Tuning a nanobody against a HicA toxin

The target was an addiction module toxin of the HicA family from Caldithrix sp. RBG_13_44_9, possibly just one domain of the full protein. The site on it took in a lysine-rich loop, some strand surface and part of a helix. The binder was a 119-residue nanobody, numbered here sequentially rather than by an antibody scheme. All structures and outcomes below were computed, and none was measured.

Target sequence: MSGRATIDLKVVRKKLRKLGFEEFKGAKHEKWKHPDGRIVMLSRGNQDVGPTLLKSICSQAIIDVHTFLKT

Starting nanobody: QVQLAETGGGLVQPGGARTLSCAASESIASLYTMGWYRQAPGKPRELVAEIDKDGSANYGDSLKGRFTISRDNAANTVNLQMNNLAPEDTALYYCNAILQRRGIYREYWGQGTQVTVSS

On the target, the loop ran from K25 to K28, the strands supplied H29, K31, K33, I39, V40 and M41, and the helical part supplied S56, S59 and Q60. The starting nanobody faced the loop with CDR2, and the strands and helix mostly with CDR3. A script chose the substitutions, and each candidate was built on the best design so far, which I'll call the baseline.

Scoring of N58V with Y105F placed the first candidate above the starting design in predicted affinity. In CDR2, N58 had rested against the target's A27, and valine reached G26 as well. In CDR3, phenylalanine kept the tyrosine's packing on the target's I39, M41 and Q60, while framework Y37 gained a hydrogen bond to the target's K31. Both substitutions shed a polar group, which may have suited these largely nonpolar contacts, though neither was tested alone. This became the baseline.

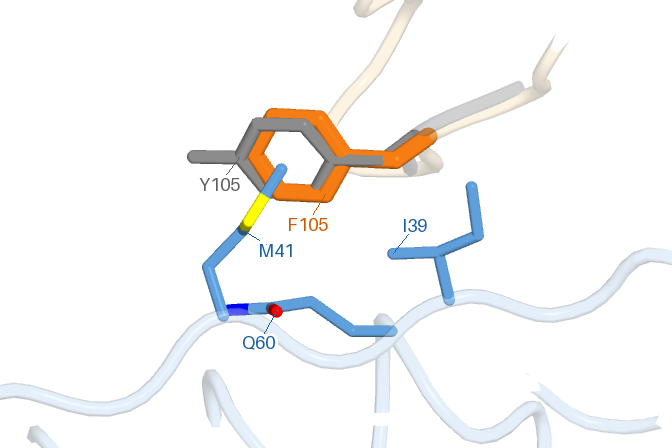
Y105F beside the target's I39, M41 and Q60, with the old side chain gray, the new one orange and target residues blue. Here and below, any dashes link polar atoms that lie close in one sampled model; the description keeps to bonds found in a majority of the models.

The model suggested that S56G with E107Q left affinity far lower than before, and it could not place the nanobody reliably. The binder's S56 had only grazed the target's A27 and K28, but E107, in CDR3, had formed a salt bridge with the target's K33. Glutamine has glutamate's shape without its charge, so losing that bridge was the likelier culprit.

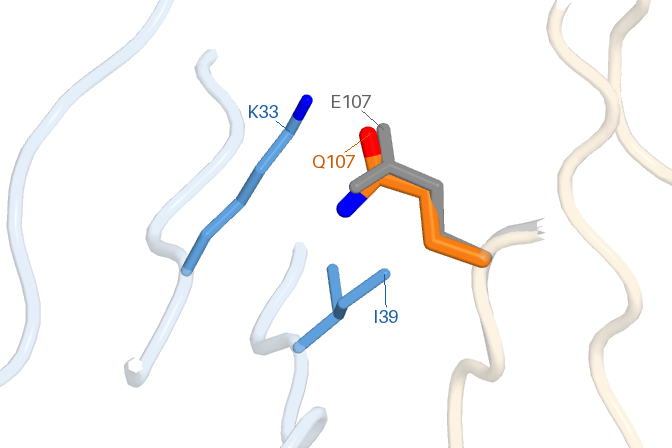
E107Q laid onto the baseline pose, with the target's K33 and I39.

Compared with the baseline, the binder carrying I104V and F105I showed a large predicted loss of affinity. The shorter valine gave up I104's packing on the target's I62. Isoleucine at 105 still met the target's I39, M41 and Q60, and the binder's I98 picked up K31. The missing hydrophobic contact may have mattered, but on their own the contacts hardly explained so large a drop.

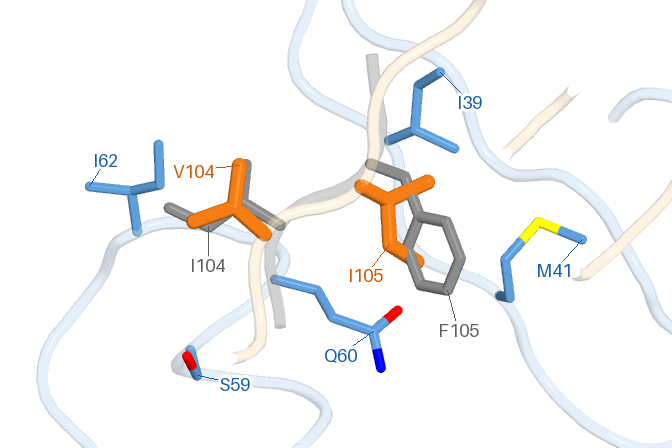
F105I and I104V, with the target's I39, M41, S59, Q60 and I62.

Honestly, the G103R and R106Y mutant looked like a big step backward in the predictions, with no dependable docking. Both CDR3 residues had been marginal, G103 brushing the target's S59 and Q60, and R106 its I39. Glycine can fit spaces and backbone turns that other residues cannot, so arginine may have crowded or reshaped the loop.

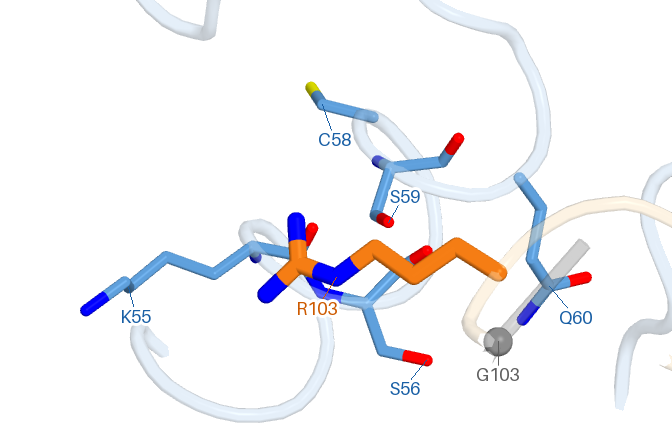
G103R laid onto the baseline pose, with the target's K55, S56, C58, S59 and Q60.

Scoring put E50M with I104H far below the baseline in predicted binding, again without a trustworthy complex. E50, in CDR2, had made a salt bridge with the target's K31 and a hydrogen bond to the backbone of A27, and methionine could replace neither. Histidine also put a polar ring where I104 had leaned on the target's I62. Either could have done the damage.

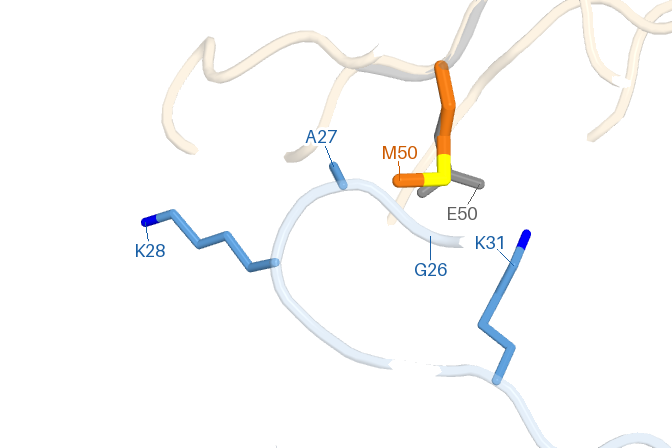
E50M laid onto the baseline pose, with the target's G26, A27, K28 and K31.

The model suggested that V58P with Y59A left affinity about where it was. Proline kept the contact with the target's A27 but lost G26, and the backbone hydrogen bond from binder position 59 to the target's K25 disappeared. The binder's D54 lost its salt bridge to K28, while its S56 gained a hydrogen bond to that lysine, and E50 and I98 added packing on A27 and K31. Gains and losses seemed to cancel, and the baseline stayed.

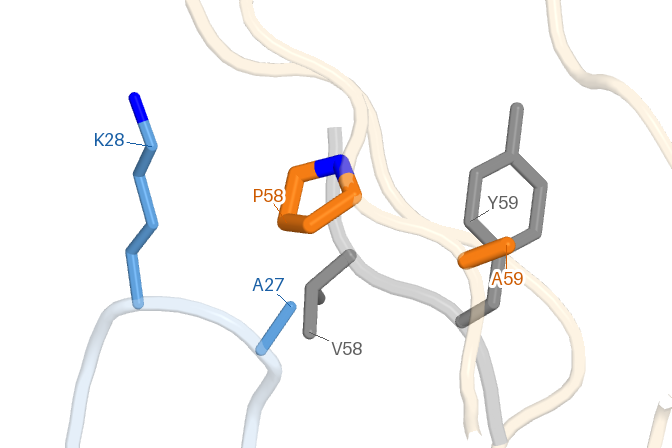
V58P and Y59A with the target's A27 and K28, the old binder laid onto the new pose.

Against the baseline, the binder carrying V58M and R106I showed a loss of predicted affinity. Methionine covered the target's G26 and A27 as valine had, and position 106 still only skimmed I39. The binder's I98 even gained contact with K31. A flexible methionine might cost more to hold still, but the contacts offered no clear explanation.

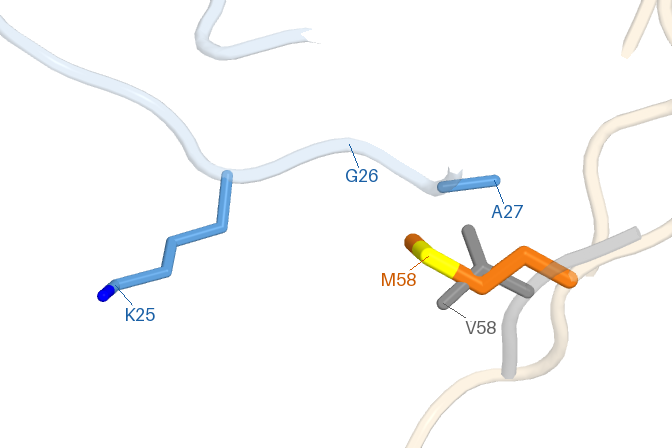
V58M with the target's K25, G26 and A27.

The E50T and F105Y mutant looked like a major setback in the model, which found no convincing way to dock it. Tyrosine at 105 had packed on the target's I39, M41 and Q60 in the starting design, so it could evidently fit. Suspicion fell more on threonine, which was short and uncharged where E50 had reached the target's K31.

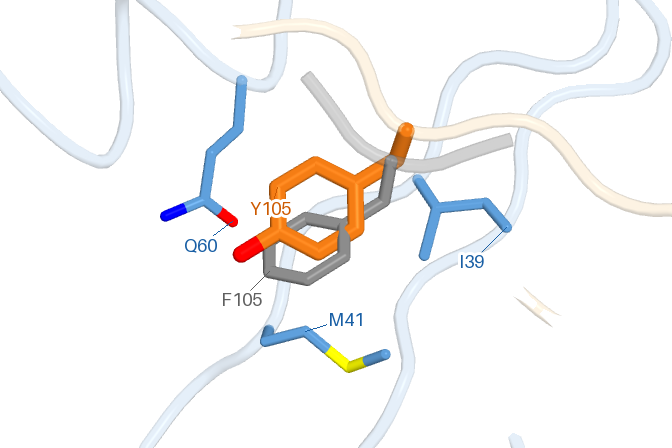
F105Y laid onto the baseline pose, with the target's I39, M41 and Q60.

Scoring of G103E with I104V placed the candidate far below the baseline in predicted affinity. The glutamate did find partners, hydrogen bonding to the target's S56 and packing there and on S59. But valine again lost the target's I62, and the binder's Y37 lost its hydrogen bond to K31 while I98 traded M41 for K31. New contacts on the helix, plus a hydrogen bond from the binder's S56 to K28, apparently did not pay for the disruption.

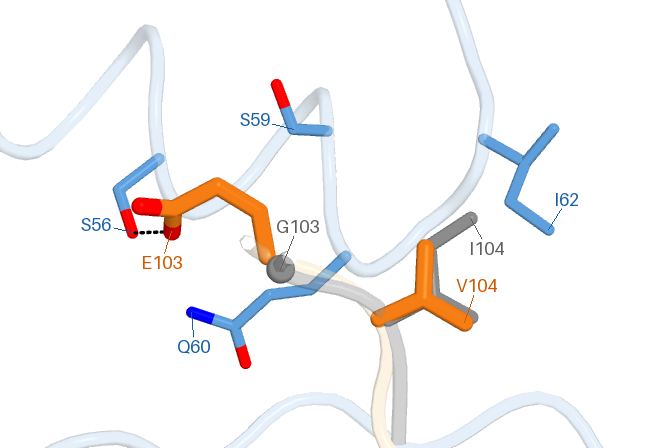
G103E and I104V, with the target's S56, S59, Q60 and I62.

The model suggested that S56D with A57T, both in CDR2, left affinity higher than before. Where serine had hardly reached the target's K28, aspartate formed a salt bridge with it. Threonine added just a glancing touch on A27. An extra acid beside a lysine-rich loop was the natural explanation, although the two substitutions were never separated. Both went into the new baseline.

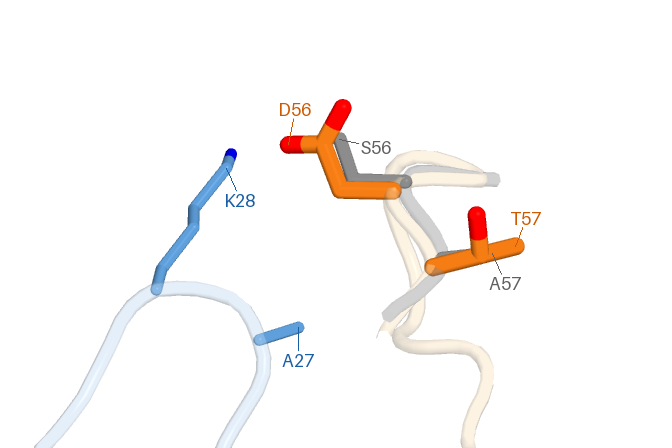
S56D and A57T, with the target's A27 and K28.

Relative to that baseline, the binder carrying E50Q, D52N, V58A and G103D showed a steep loss of predicted affinity and had no reliable pose. It neutralized E50, the partner of the target's K31, and D52, which lay near A27 and K28. It also trimmed the valine lying along the target's K25 to A27 and replaced the glycine by the helix. No single substitution could be blamed.

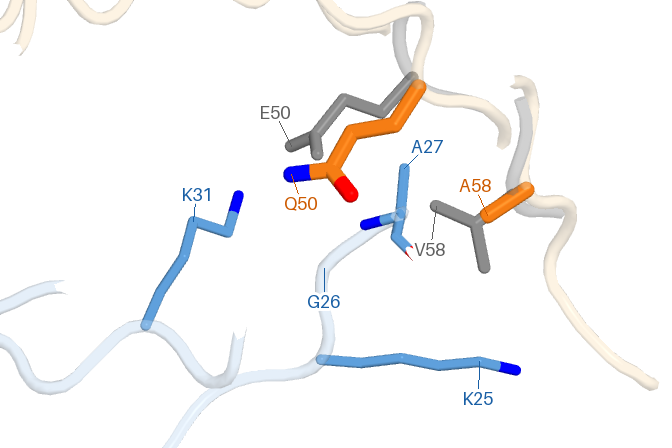
E50Q and V58A laid onto the baseline pose, with the target's K25, G26, A27 and K31.

The mutant with Y32F, K53D, Q100F and R102G looked like an improvement in the predictions. In CDR1, phenylalanine swapped the tyrosine's hydrogen bond to the target's H29 for packing, and kept M41. The other three positions had no lasting contact before or after, but the change removed positive charge, which may have helped opposite so many lysines. The binder's G103 gained a backbone hydrogen bond to the target's S59, and I98 packed on K31. The gain came despite losing the binder's hydrogen bonds from Y37 to K31 and E50 to A27, and the salt bridge from D56 to K28. All four substitutions were carried forward.

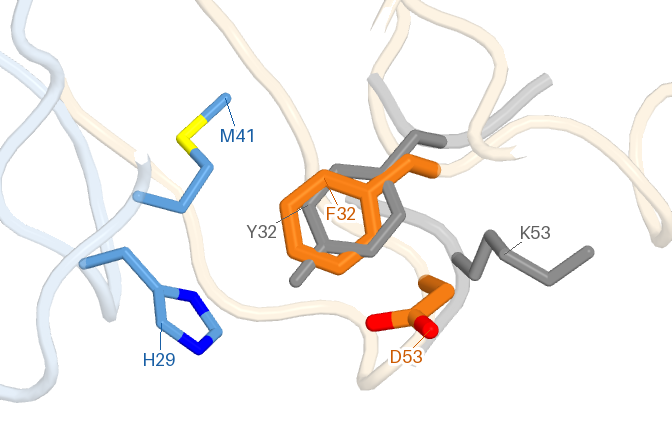
Y32F and K53D, with the target's H29 and M41.

Scoring put D52L with F105Y far below the baseline in predicted binding, with no credible placement on the target. D52 had made only faint contact with the target's A27 and K28, but leucine set a greasy side chain beside a charged loop. That seemed a likelier cause than restoring the original tyrosine against I39, M41 and Q60.

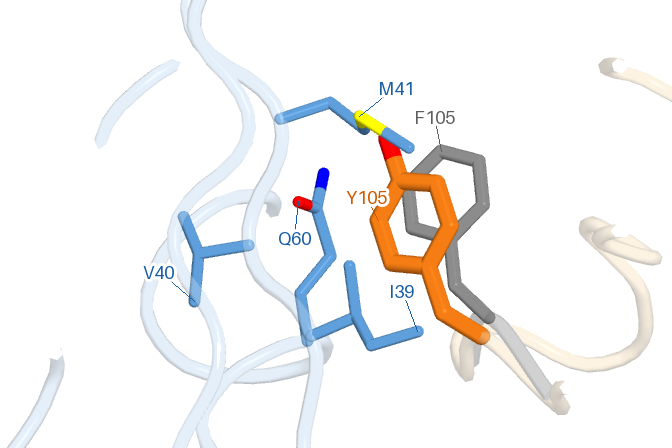
F105Y laid onto the baseline pose, with the target's I39, V40, M41 and Q60.

The model suggested that D52E with F105N raised affinity above the baseline. One carbon longer than aspartate, E52 packed along the target's A27, K28 and H29, hydrogen bonding to the backbone of K28 and H29 and to the histidine side chain. N105 gave up M41 but hydrogen bonded to Q60 and the backbone of I39, while still packing on I39. Elsewhere, the binder's Y37 regained K31, D56 packed on K28 and F100 settled on Q60, while I98 lost M41 and I104 lost I62. Well-placed polar groups appeared to outweigh the lost hydrophobic packing, and the pair became the baseline.

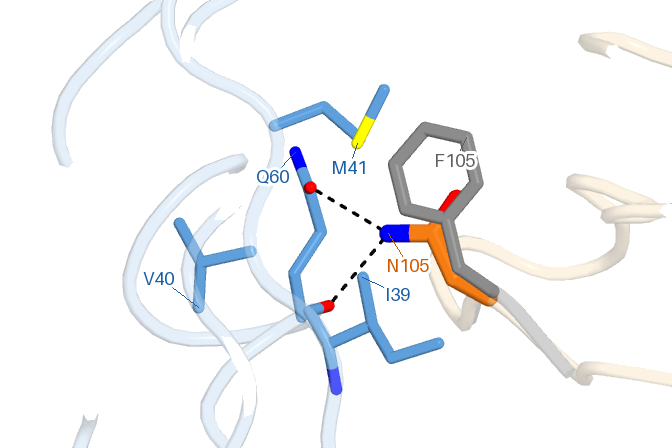
F105N with the target's I39, V40, M41 and Q60.

In comparison, the binder carrying F32R and N105Y showed a drop in predicted affinity. Arginine hydrogen bonded to the target's H29 but lost the ring's packing on H29 and M41. Tyrosine recovered M41 at the price of the asparagine's hydrogen bonds. The binder's E52, D56 and I98 also lost packing on H29, K28 and K31, respectively, which suggested a generally looser fit.

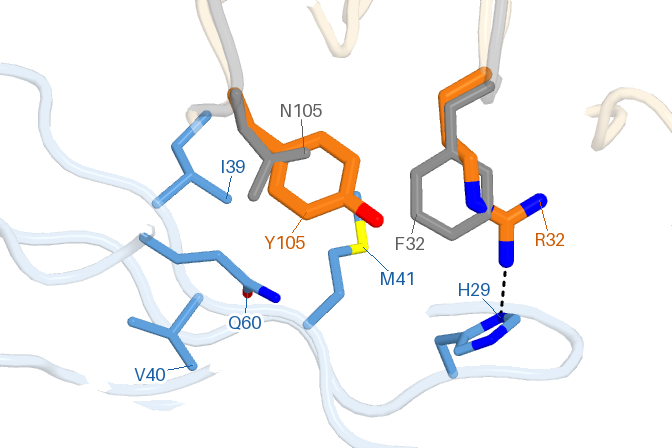
N105Y and F32R, with the target's H29, I39, V40, M41 and Q60.

Honestly, the D54G and D56N mutant looked like a wash in the model. Glycine abandoned the salt bridge with the target's K28, and asparagine kept packing on that lysine but lost the hydrogen bond to its backbone. These acids seemed dispensable by this stage, perhaps because E52 already held the loop. The baseline was kept.

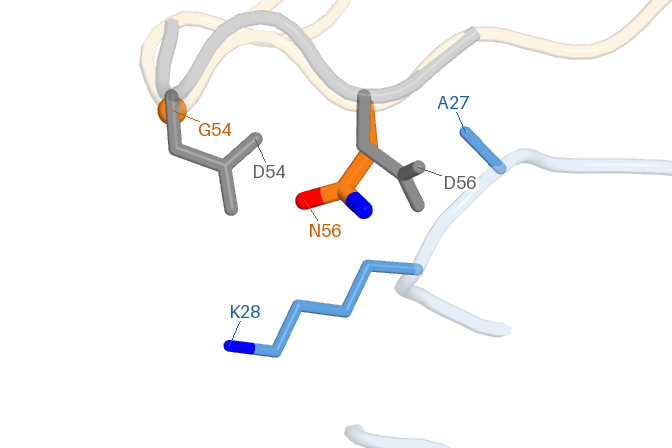
D56N and D54G, with the target's A27 and K28.

Scoring of E52D with V58Y placed the candidate below the baseline in predicted affinity. Aspartate retained only packing on the target's A27 and lost the glutamate's hydrogen bonds, pointing to reach as well as charge at this position. Tyrosine covered K25 to A27 as valine had, but the binder's L47 and Y59 lost hold of K25, and D56 its packing on K28. Added contacts from E50 to G26 and A27, and from I98 to M41, did not compensate.

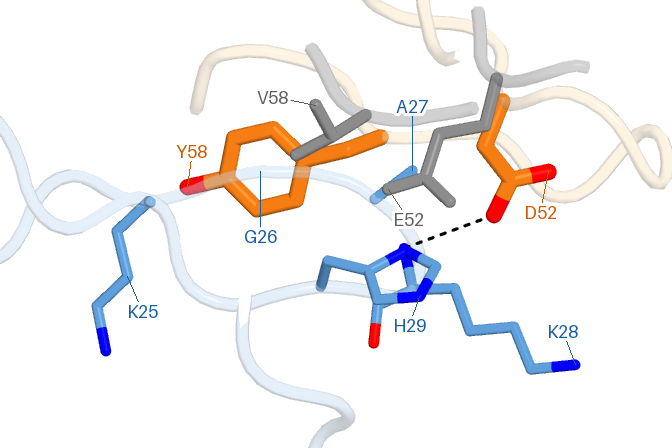
E52D and V58Y, with the target's K25, G26, A27, K28 and H29.

The model suggested that F32G with Y59R left affinity far lower than before. Arginine preserved the backbone hydrogen bond to the target's K25, whereas glycine removed all of F32's packing on H29 and M41. As with F32R, the binder's E52, D56 and I98 lost packing too, despite small gains at E50 and D54. The ring probably supported its neighbors, though a new positive charge near K25 could also have hurt.

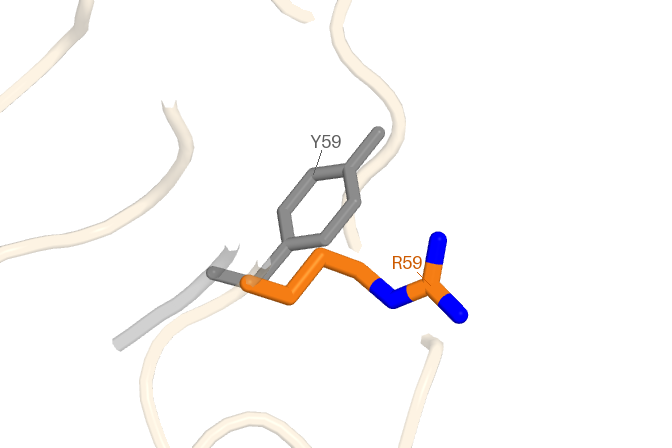
Y59R, with no target residue close enough to be drawn.

Next to the baseline, the binder carrying E50Q, G103Q, I104T and E107N showed a large loss of predicted affinity, and it docked differently. The salt bridges from E50 and E107 to the target's K31 and K33 were gone, as were G103's backbone hydrogen bonds to S59 and Q60. Instead, T104 bonded to the backbone of the target's L53, and N107 lay against the target's S56, S59 and Q60. Removing several anchors together probably let the nanobody slide into a poorer arrangement.

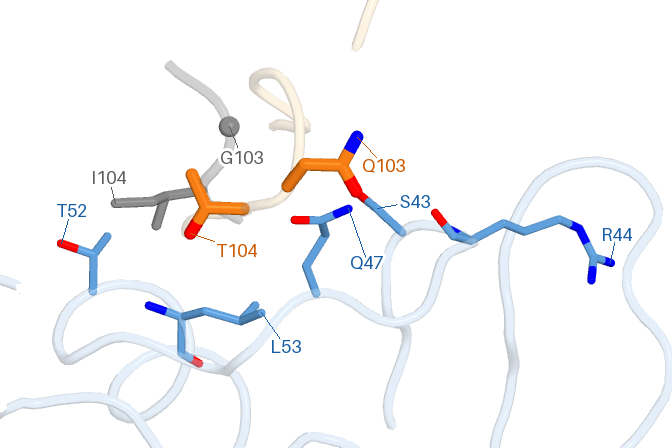
G103Q and I104T with the target's S43, R44, Q47, T52 and L53, the old binder laid onto the new pose.

The best design overall was the baseline established by D52E and F105N. It differed from the start by Y32F, D52E, K53D, S56D, A57T, N58V, Q100F, R102G and Y105N, and was predicted to bind far better, with a confidently modelled interface.

Final nanobody: QVQLAETGGGLVQPGGARTLSCAASESIASLFTMGWYRQAPGKPRELVAEIEDDGDTVYGDSLKGRFTISRDNAANTVNLQMNNLAPEDTALYYCNAILFRGGINREYWGQGTQVTVSS

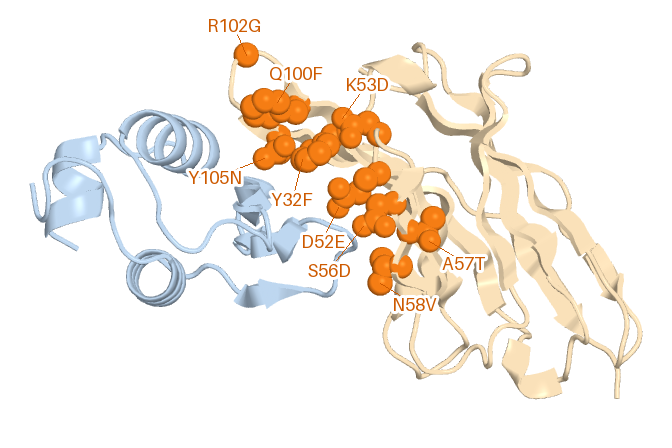
The whole final complex, with the target pale blue, the binder pale orange and side chains that differ from the start as orange spheres.

Since substitutions always came in groups, what this target wants has to be inferred from patterns. The predictions favored glutamates at binder positions 50 and 107, paired with the target's K31 and K33, and another at 52, long enough to bond with K28 and H29. They favored phenylalanine at 32 against H29 and M41, a compact side chain such as valine at 58 along K25 to A27, and, alongside E52, asparagine at 105 bonding to I39 and Q60. The binder's I98 and F100 added packing, framework Y37, L47 and D61 helped hold K31 and K25, and the acids at 54 and 56 looked optional.

The predictions argued against neutralizing E50 or E107, shortening E52 or making that position hydrophobic, and removing the ring at 32. They also favored leaving G103 and I104 alone. Every candidate that changed either was predicted to bind far worse, and because I104 no longer packed on the target's I62 in the best design, the shape of that stretch of CDR3 may have mattered as much as its side-chain contacts.